How does a small helical protein grip a surface where acidic side chains lie among hydrophobic and aromatic ones? Covering nonpolar groups is generally favorable, but taking water away from a charge carries a cost unless a polar partner steps in. That is the problem posed by our target, a CBS domain-containing protein from Oxalobacteraceae. Every structure and outcome here is a computed prediction, and none comes from an assay.

The target sequence: MDKPISTLMSPDVTTVRADDTIEAVGATLRSSGLTFVPVVDAPGDTVLGIISAEDIVRFEGAKRDPASVRAWEICSYKPVEVTADASACDVARLMVERQVHHVVVMDEDSLVGVVSSLDYVKEFIK

The starting minibinder, 77 residues long: MSLEEKVREFAEEMLRKLPESEEYEKYREQLEEVLENPEGAPKRLKRTLKKVSQEARNQEIRYDAFKIKRDLKEAMQ

Here is the predicted structure of the unmutated complex.
Amino acid sequence: MDKPISTLMSPDVTTVRADDTIEAVGATLRSSGLTFVPVVDAPGDTVLGIISAEDIVRFEGAKRDPASVRAWEICSYKPVEVTADASACDVARLMVERQVHHVVVMDEDSLVGVVSSLDYVKEFIK
Amino acid sequence: MSLEEKVREFAEEMLRKLPESEEYEKYREQLEEVLENPEGAPKRLKRTLKKVSQEARNQEIRYDAFKIKRDLKEAMQ
């Protein structure tokens, strides 16, 4: 499994906007079956952060109105970022070290893909 | 408006949004240096804005920095 992370990543990235409501973010996560989603703003897919399904669960426990809170208010501003040519093995090791289930793949300031633990499982069973 | 003029306006905008607390002192110094030295200012400003958007404890300041960085990226293209 020592190949560029770009071979495992999902390049057709589902994202949400910084000004989307948490209601809309939750709907996006449910409809796509994703466990996280990058938060972007125009122009050029500039990444602000990420929101995970766990973040939504935590938000719901706080009993705030999801129609009145925006993605930028709750997103994690320090996603784990890697470059597309990073070794898939090194990225997996980084995910374990940082205890994260996902990373964003960047080309300078542009989001070019995402990688989750499931992507590694899919690669393993090829 | 020229890129140099836009960069100056962006730096001034970020300075107006940063409180005069110890937490933000290094960022204010970096922004003032952008205003004083135009050589390489767009890239230096972009770097400082990225740090603020990722490191500031106040979420409104993080998002303000992010929005200014987005506008700077557009101006640099």
């Amino acid at each position: 499994m020592d190949k560029p992370i770009s071979t495992l990543m999902s390049p057709d990235v589902t994202t949400v906007r910084a000004d989307d409501t948490i209601e809309a973010v939750g709907a996006t996560l449910r409809s796509s079956g994703l466990t996280f989603v990058p938060v972007v703003d125009a122009p050029g897919d500039t990444v602000l952060g990420i929101i995970s399904a766990e973040d939504i669960v935590r938000f719901e426990g706080a009993k705030r109105d999801p129609a009145s809170v925006r993605a930028w208010e709750i997103c994690s501003y320090k996603p784990v970022e890697v470059t597309a040519d990073a070794s898939a093995c090194d990225v997996a090791r980084l995910m374990v070290e940082r205890q994260v289930h996902h990373v964003v793949v960047m080309d300078e300031d542009s989001l070019v893909g995402v990688v989750s633990s499931l992507d590694y499982v899919k690669e393993f069973i090829k | 408006m020229s890129l140099e003029e836009k960069v100056r306006e962006f730096a001034e905008e970020m300075l107006r949004k940063l409180p005069e607390s110890e937490e933000y002192e290094k960022y204010r110094e970096q922004l003032e240096e952008v205003l004083e030295n135009p050589e390489g200012a767009p890239k230096r400003l972009k770097r400082t804005l990225k740090k603020v958007s990722q490191e500031a404890r106040n979420q409104e300041i993080r998002y303000d920095a992010f929005k200014i960085k987005r506008d700077l990226k557009e101006a640099m293209q």

All replacements are in the binder, and each variant is compared with the parent sequence, meaning the best design so far.

## Positions 59 and 63

How do Q to T at position 59 and Y to V at position 63 change affinity? They are predicted to lower it. Both put β-branched residues, generally poor helix formers, into helix 4. But neither design can be placed reliably on the target, so contacts offer no explanation.

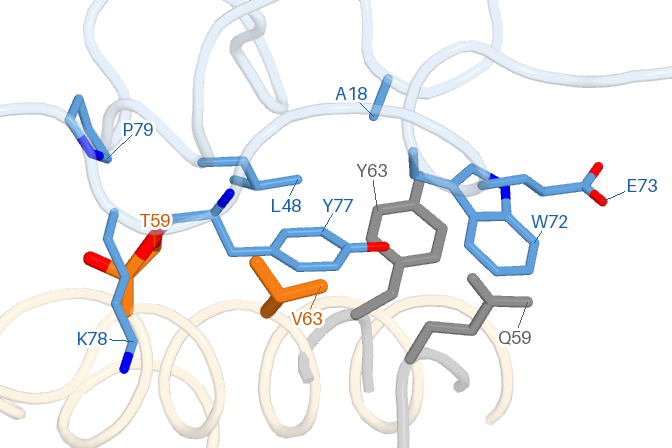
Q to T at position 59 and Y to V at position 63, with old side chains gray, new ones orange, and target residues, including A18, W72 and Y77, blue. Each close-up shows one of several predicted models, with close polar atoms joined by dashes; the text goes by what most predictions agree on, which may be fewer bonds.

## Positions 54 and 70

Do Q to F at position 54 and R to Y at position 70 enhance binding? No, they reduce predicted binding. Helices 3 and 4 each receive an aromatic ring, yet how the binder sits remains uncertain.

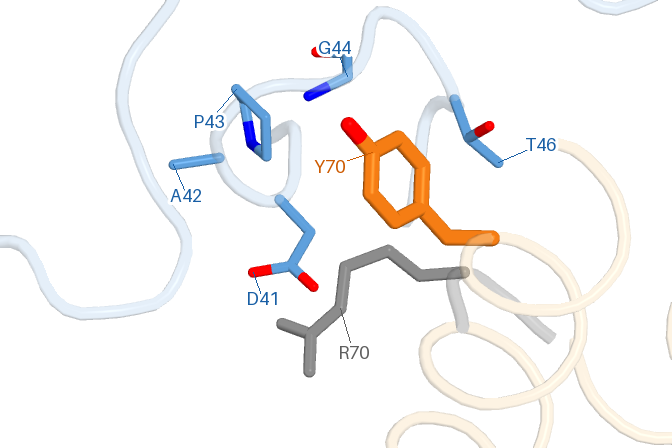
R to Y at position 70, with target D41, G44 and T46.

## Positions 60 and 74

Is a variant with E to W at both positions 60 and 74 likely to gain or lose affinity? It is expected to lose. Tryptophan offers plenty of surface to bury, but no convincing complex emerges.

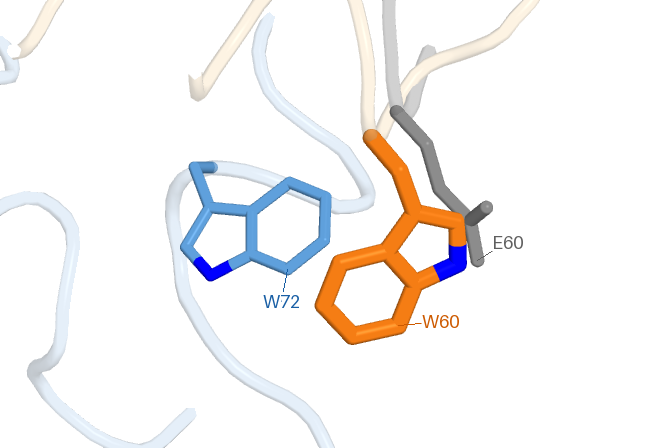
E to W at position 60, with target W72.

## Positions 63 and 66

What do Y to I at position 63 and F to L at position 66 do to affinity? They lower it in the prediction. Aliphatic groups replace rings on helix 4, and with the interface unresolved we cannot say which replacement matters.

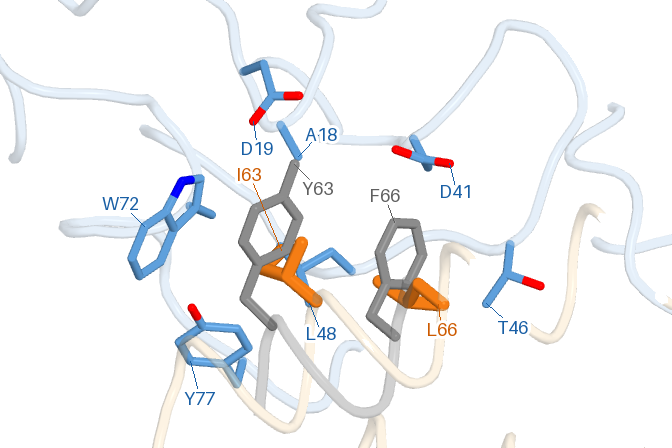
Y to I at position 63 and F to L at position 66, with target A18, L48 and W72.

## Positions 63 and 66 again

Does a more polar pair, Y to H at position 63 and F to E at position 66, enhance binding? No, modelled binding weakens. There are still no dependable contacts, though both variants at these positions suggest that at least one original ring is useful.

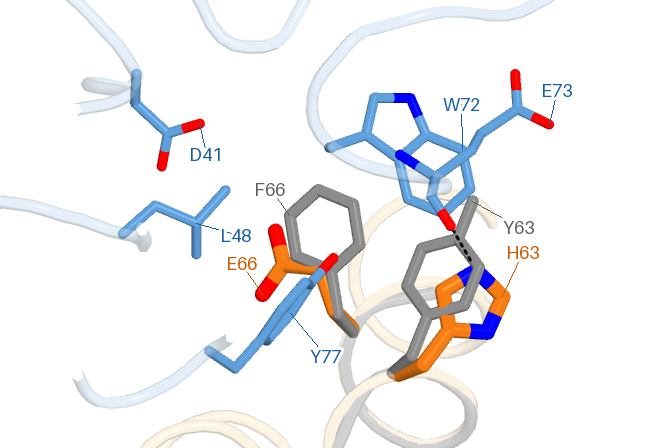
Y to H at position 63 and F to E at position 66, with the old binder laid onto the new pose beside target D41, L48 and W72.

## Positions 60 and 74 again

Should we expect a gain or a loss from E to L at position 60 and E to Q at position 74? A loss of predicted affinity. Removing these negative charges again leaves the binder without a well-defined seat.

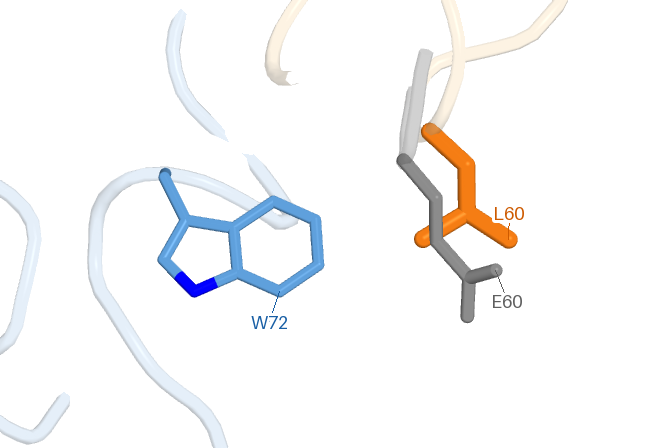
E to L at position 60, with target W72.

## Positions 46 and 70

How do K to R at position 46 and R to K at position 70 change affinity? They are predicted to leave it about the same. Both preserve positive charge, and contacts can now be described: binder R46 grazes target D109, while binder K70 rests against target D41 in a salt bridge. That brings no clear advantage, so the starting design remains the parent sequence.

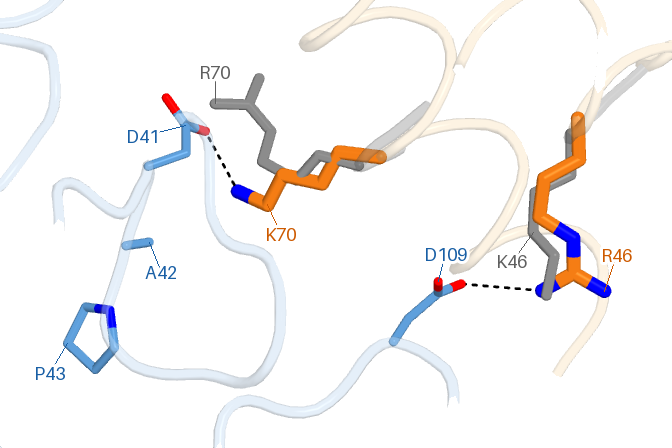
K to R at position 46 and R to K at position 70, with target D41 and D109.

## Positions 55 and 59

Do E to Y at position 55 and Q to P at position 59 enhance binding? Yes, predicted binding improves greatly. Where the parent sequence has no reliable placement, binder Y55 now lies against target K78 and binder P59 against target W72.

Tyrosine can cover the hydrocarbon stem of a lysine. Proline fits well on aromatic faces and is often tolerated near the start of a helix, as here in helix 4. Either could explain the gain, and both enter the new parent sequence.

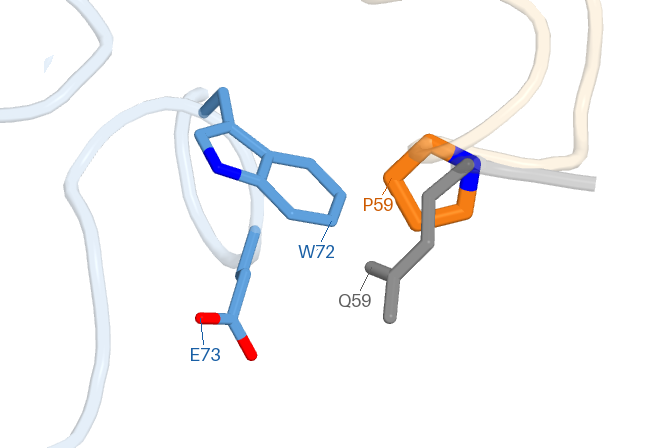
Q to P at position 59, with target W72 and E73.

## Positions 60 and 69

Is affinity likely to rise or fall with E to A at position 60 and K to E at position 69? It is predicted to fall sharply. Binder A60 still meets target W72, but E69 finds no steady partner where K69 pairs with target D109. An acid near that aspartate may be repelled.

Elsewhere, binder K73 takes up a salt bridge to target D109 and binder Y63 reaches target L48. Binder Q54, however, loses its hydrogen bonds to the backbone of target V47 and K78 and its packing against P79.

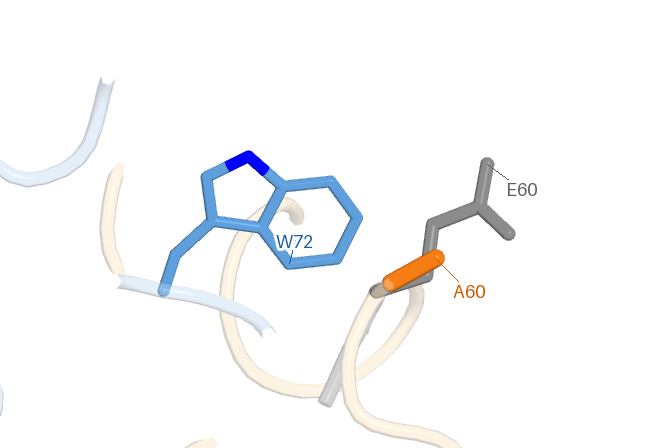
E to A at position 60, with target W72.

## Positions 60 and 70

How do E to R at position 60 and R to H at position 70 affect affinity? Computed affinity drops a long way. Binder R60 stays against target W72, while position 70 trades a salt bridge with target D41 for a hydrogen bond to target D45. Binder Y63 gains a hydrogen bond to target D19, but binder Q54 again lets go of target V47, K78 and P79, perhaps reflecting a costly shift across the interface.

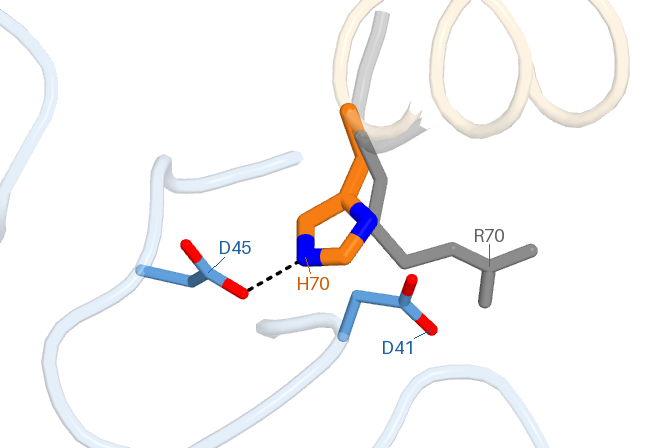
R to H at position 70, with target D41 and D45.

## Position 69

Does K to H at position 69 enhance binding? Yes, it enhances predicted binding. The lysine's salt bridge to target D109 gives way to histidine packing against target T46 and D109. This replacement comes alone, so it earns the credit: a compact, mostly neutral ring seems to fit better than a flexible charged chain. H69 joins the parent sequence.

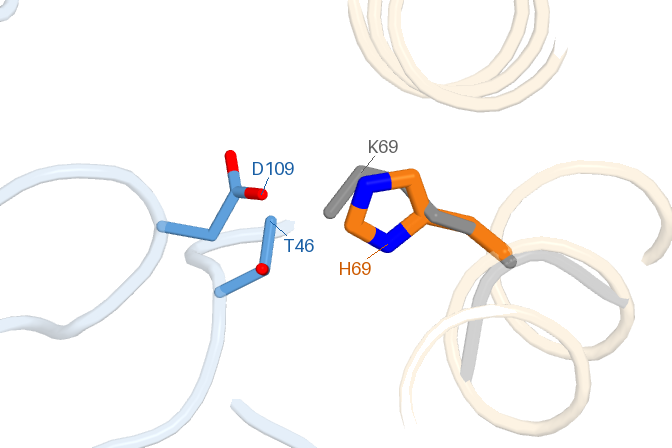
K to H at position 69, with target T46 and D109.

## Positions 56 and 70

Is the variant with A to V at position 56 and R to N at position 70 likely to gain or lose affinity? It is expected to gain. In the binder's loop, valine only brushes target Y77, as alanine does. Position 70 leaves target D41 to nestle against D45 and hydrogen-bond with it, while binder K73 exchanges its salt bridge with D45 for a hydrogen bond to the backbone of target G44.

A short amide may suit this target loop, though valine's share cannot be separated out. Both replacements are carried forward.

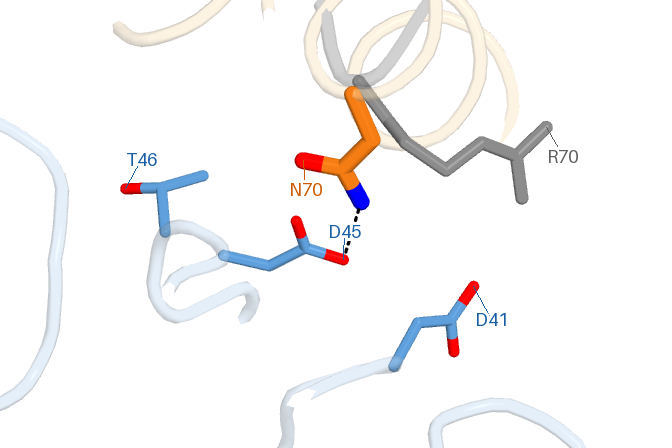
R to N at position 70, with target D41, D45 and T46.

## Positions 55 and 63

What happens to affinity with Y to S at position 55 and Y to I at position 63? It falls steeply in the prediction. In the parent sequence, Y55 covers target K78, and Y63 covers target A18 and W72. Without those rings the binder has no trustworthy placement, suggesting that one or both help seat it.

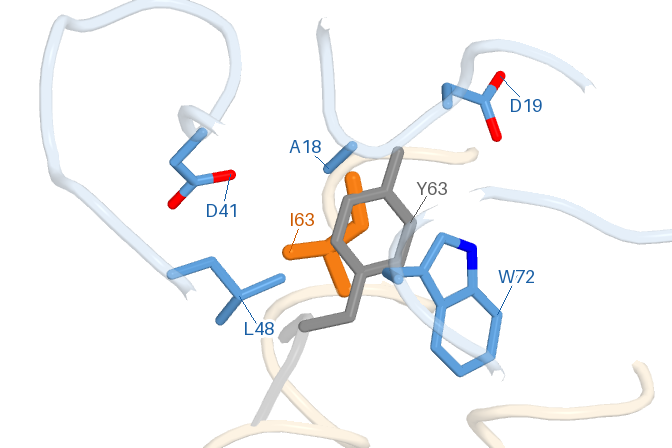
Y to I at position 63, with target A18, L48 and W72.

## Position 56

Does V to I at position 56 strengthen binding? No, modelled binding weakens. Either side chain only skims target Y77 from the binder's loop, so the contacts do not explain why the extra carbon hurts.

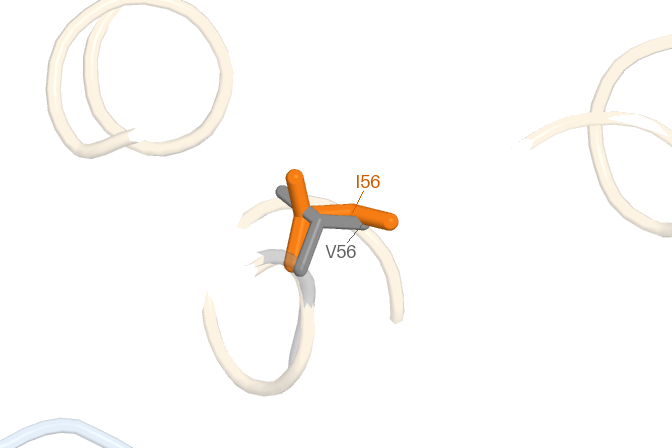
V to I at position 56, with no target residue near enough to draw.

## Position 66

Would F to K at position 66 gain or lose affinity? A large loss is predicted. Binder F66 sits among target A18, V40, D41, T46 and L48, whereas the lysine variant cannot be placed with confidence. Despite the aspartate, this patch is largely nonpolar, and lysine probably fills it poorly while bringing a charge that is costly to bury.

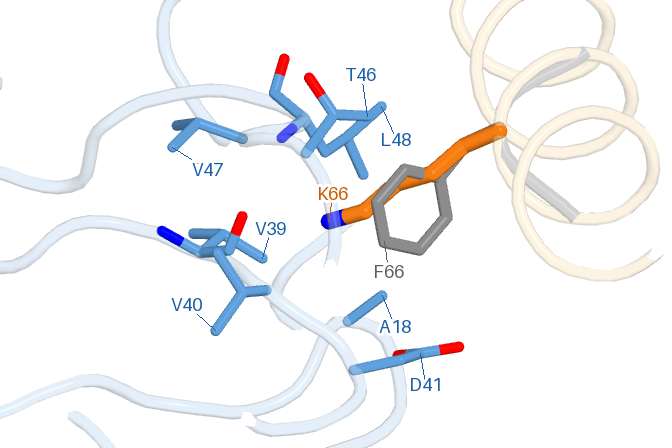
F to K at position 66, with the variant laid onto the earlier design's pose beside target A18, V40, D41, T46 and L48.

## Position 62

How does R to A at position 62 change affinity? It lowers computed affinity greatly. Alanine still touches target Y77, as arginine does, but binder Q54 loses its hold on target V47, K78 and P79. We can infer that arginine's length or charge helps keep the neighboring helix aligned on the target.

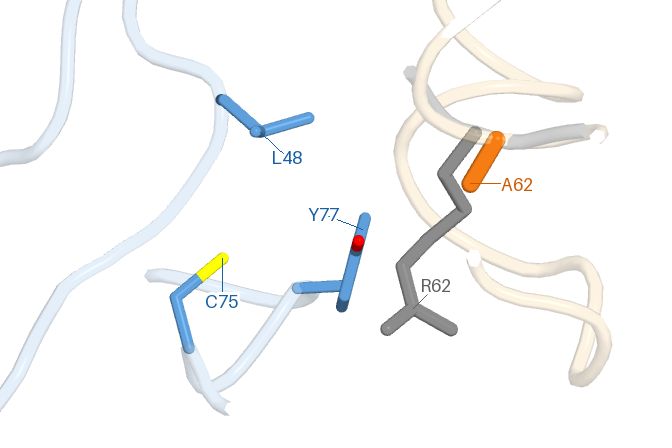
R to A at position 62, with target L48, C75 and Y77.

## Positions 62 and 66

Do R to S at position 62 and F to Y at position 66 enhance binding? No, predicted binding is much weaker. Position 62 leaves target Y77 and scarcely reaches L48. Binder Y66 hydrogen-bonds to the backbone of target D41 and T46 and adds packing with V47, but gives up A18 and V40.

Binder K50 also gains a hydrogen bond to target T46, while binder Q54 loses the same contacts as before. The new hydrogen bonds apparently do not compensate, although removing arginine could account for the drop by itself.

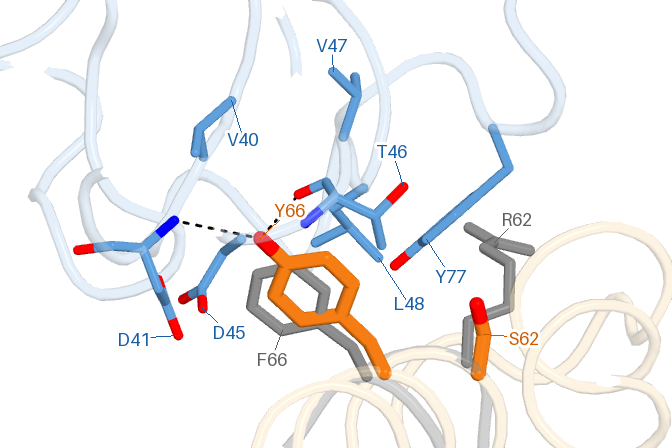
R to S at position 62 and F to Y at position 66, with target D41, T46, L48 and Y77.

## Positions 56 and 70 again

Is a gain or a loss more likely from V to D at position 56 and N to Q at position 70? The prediction is a loss of affinity. Position 56 remains at the fringe of target Y77, the longer amide at 70 leaves target D45 to hydrogen-bond with T46, and binder K73 adds a hydrogen bond to the backbone of target D109. The cost may lie in the lost fit against D45 or in the new charge.

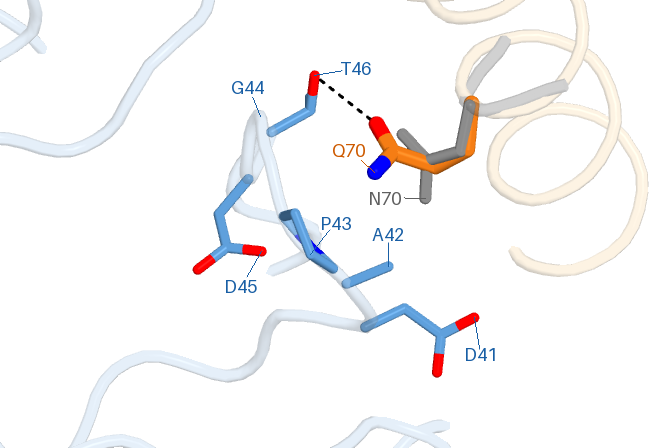
N to Q at position 70, with target D41, D45 and T46.

## Positions 60 and 62

How do E to Y at position 60 and R to P at position 62 change affinity? They are predicted to lower it severely. The original residues lean on target W72 and Y77 respectively, while the variant has no dependable docking position. Proline removes the arginine side chain and, lying deeper in helix 4 than P59, may also disturb the helix.

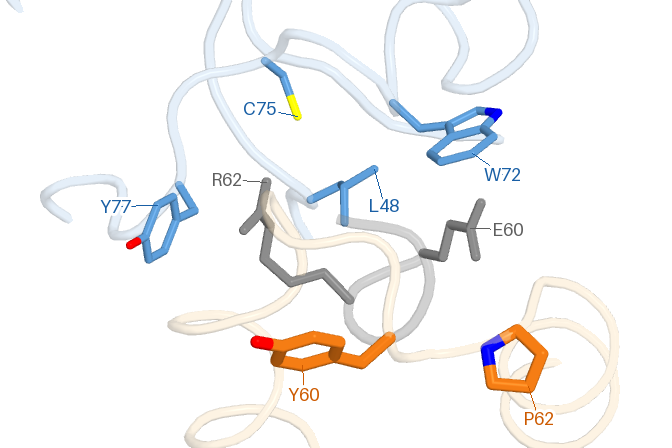
E to Y at position 60 and R to P at position 62, with the variant laid onto the earlier design's pose beside target W72 and Y77.

## What does this target want?

The best design overall combines E to Y at position 55, A to V at position 56, Q to P at position 59, K to H at position 69 and R to N at position 70. It is predicted to bind far better than the start, with a confidently modelled interface.

Its sequence: MSLEEKVREFAEEMLRKLPESEEYEKYREQLEEVLENPEGAPKRLKRTLKKVSQYVRNPEIRYDAFKIHNDLKEAMQ

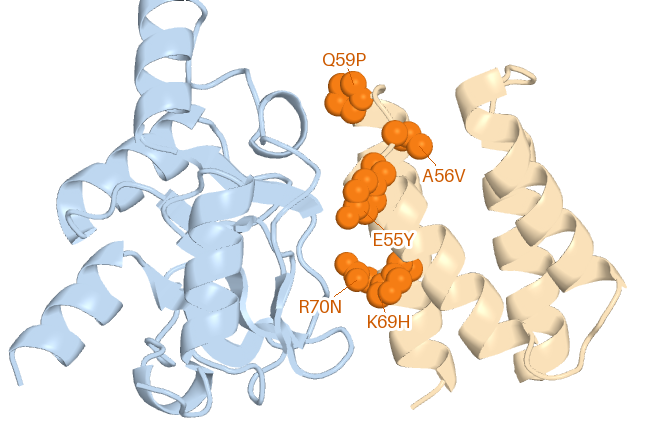
The whole final complex, with the target pale blue, the binder pale orange and side chains that differ from the start as orange spheres.

The predictions favor rings at the heart of the interface. On binder helix 4, F66 occupies the patch around target A18, V40 and L48, while P59 and Y63 meet target W72. Binder E60 also touches W72, though it is never replaced alone. Position 62 favors long, charged arginine against target Y77.

On binder helix 3, Y55 covers target K78, and Q54 hydrogen-bonds to the target's backbone and to its E81. Those backbone bonds vanish in several of the poorest variants. Lysines meet the nearby acids: binder K46 pairs with target D109, and binder K50 with target E81 and D109.

Along the target loop from G44 to T46, the predictions favor compact polar residues, H69 and N70, with binder K73 reaching the backbone. They argue against lysine at 66, a small residue at 62 and isoleucine in place of valine at 56. Less directly, since the evidence comes from paired replacements, they discourage an acid at 69, proline at 62 and removing the tyrosines at 55 and 63 together.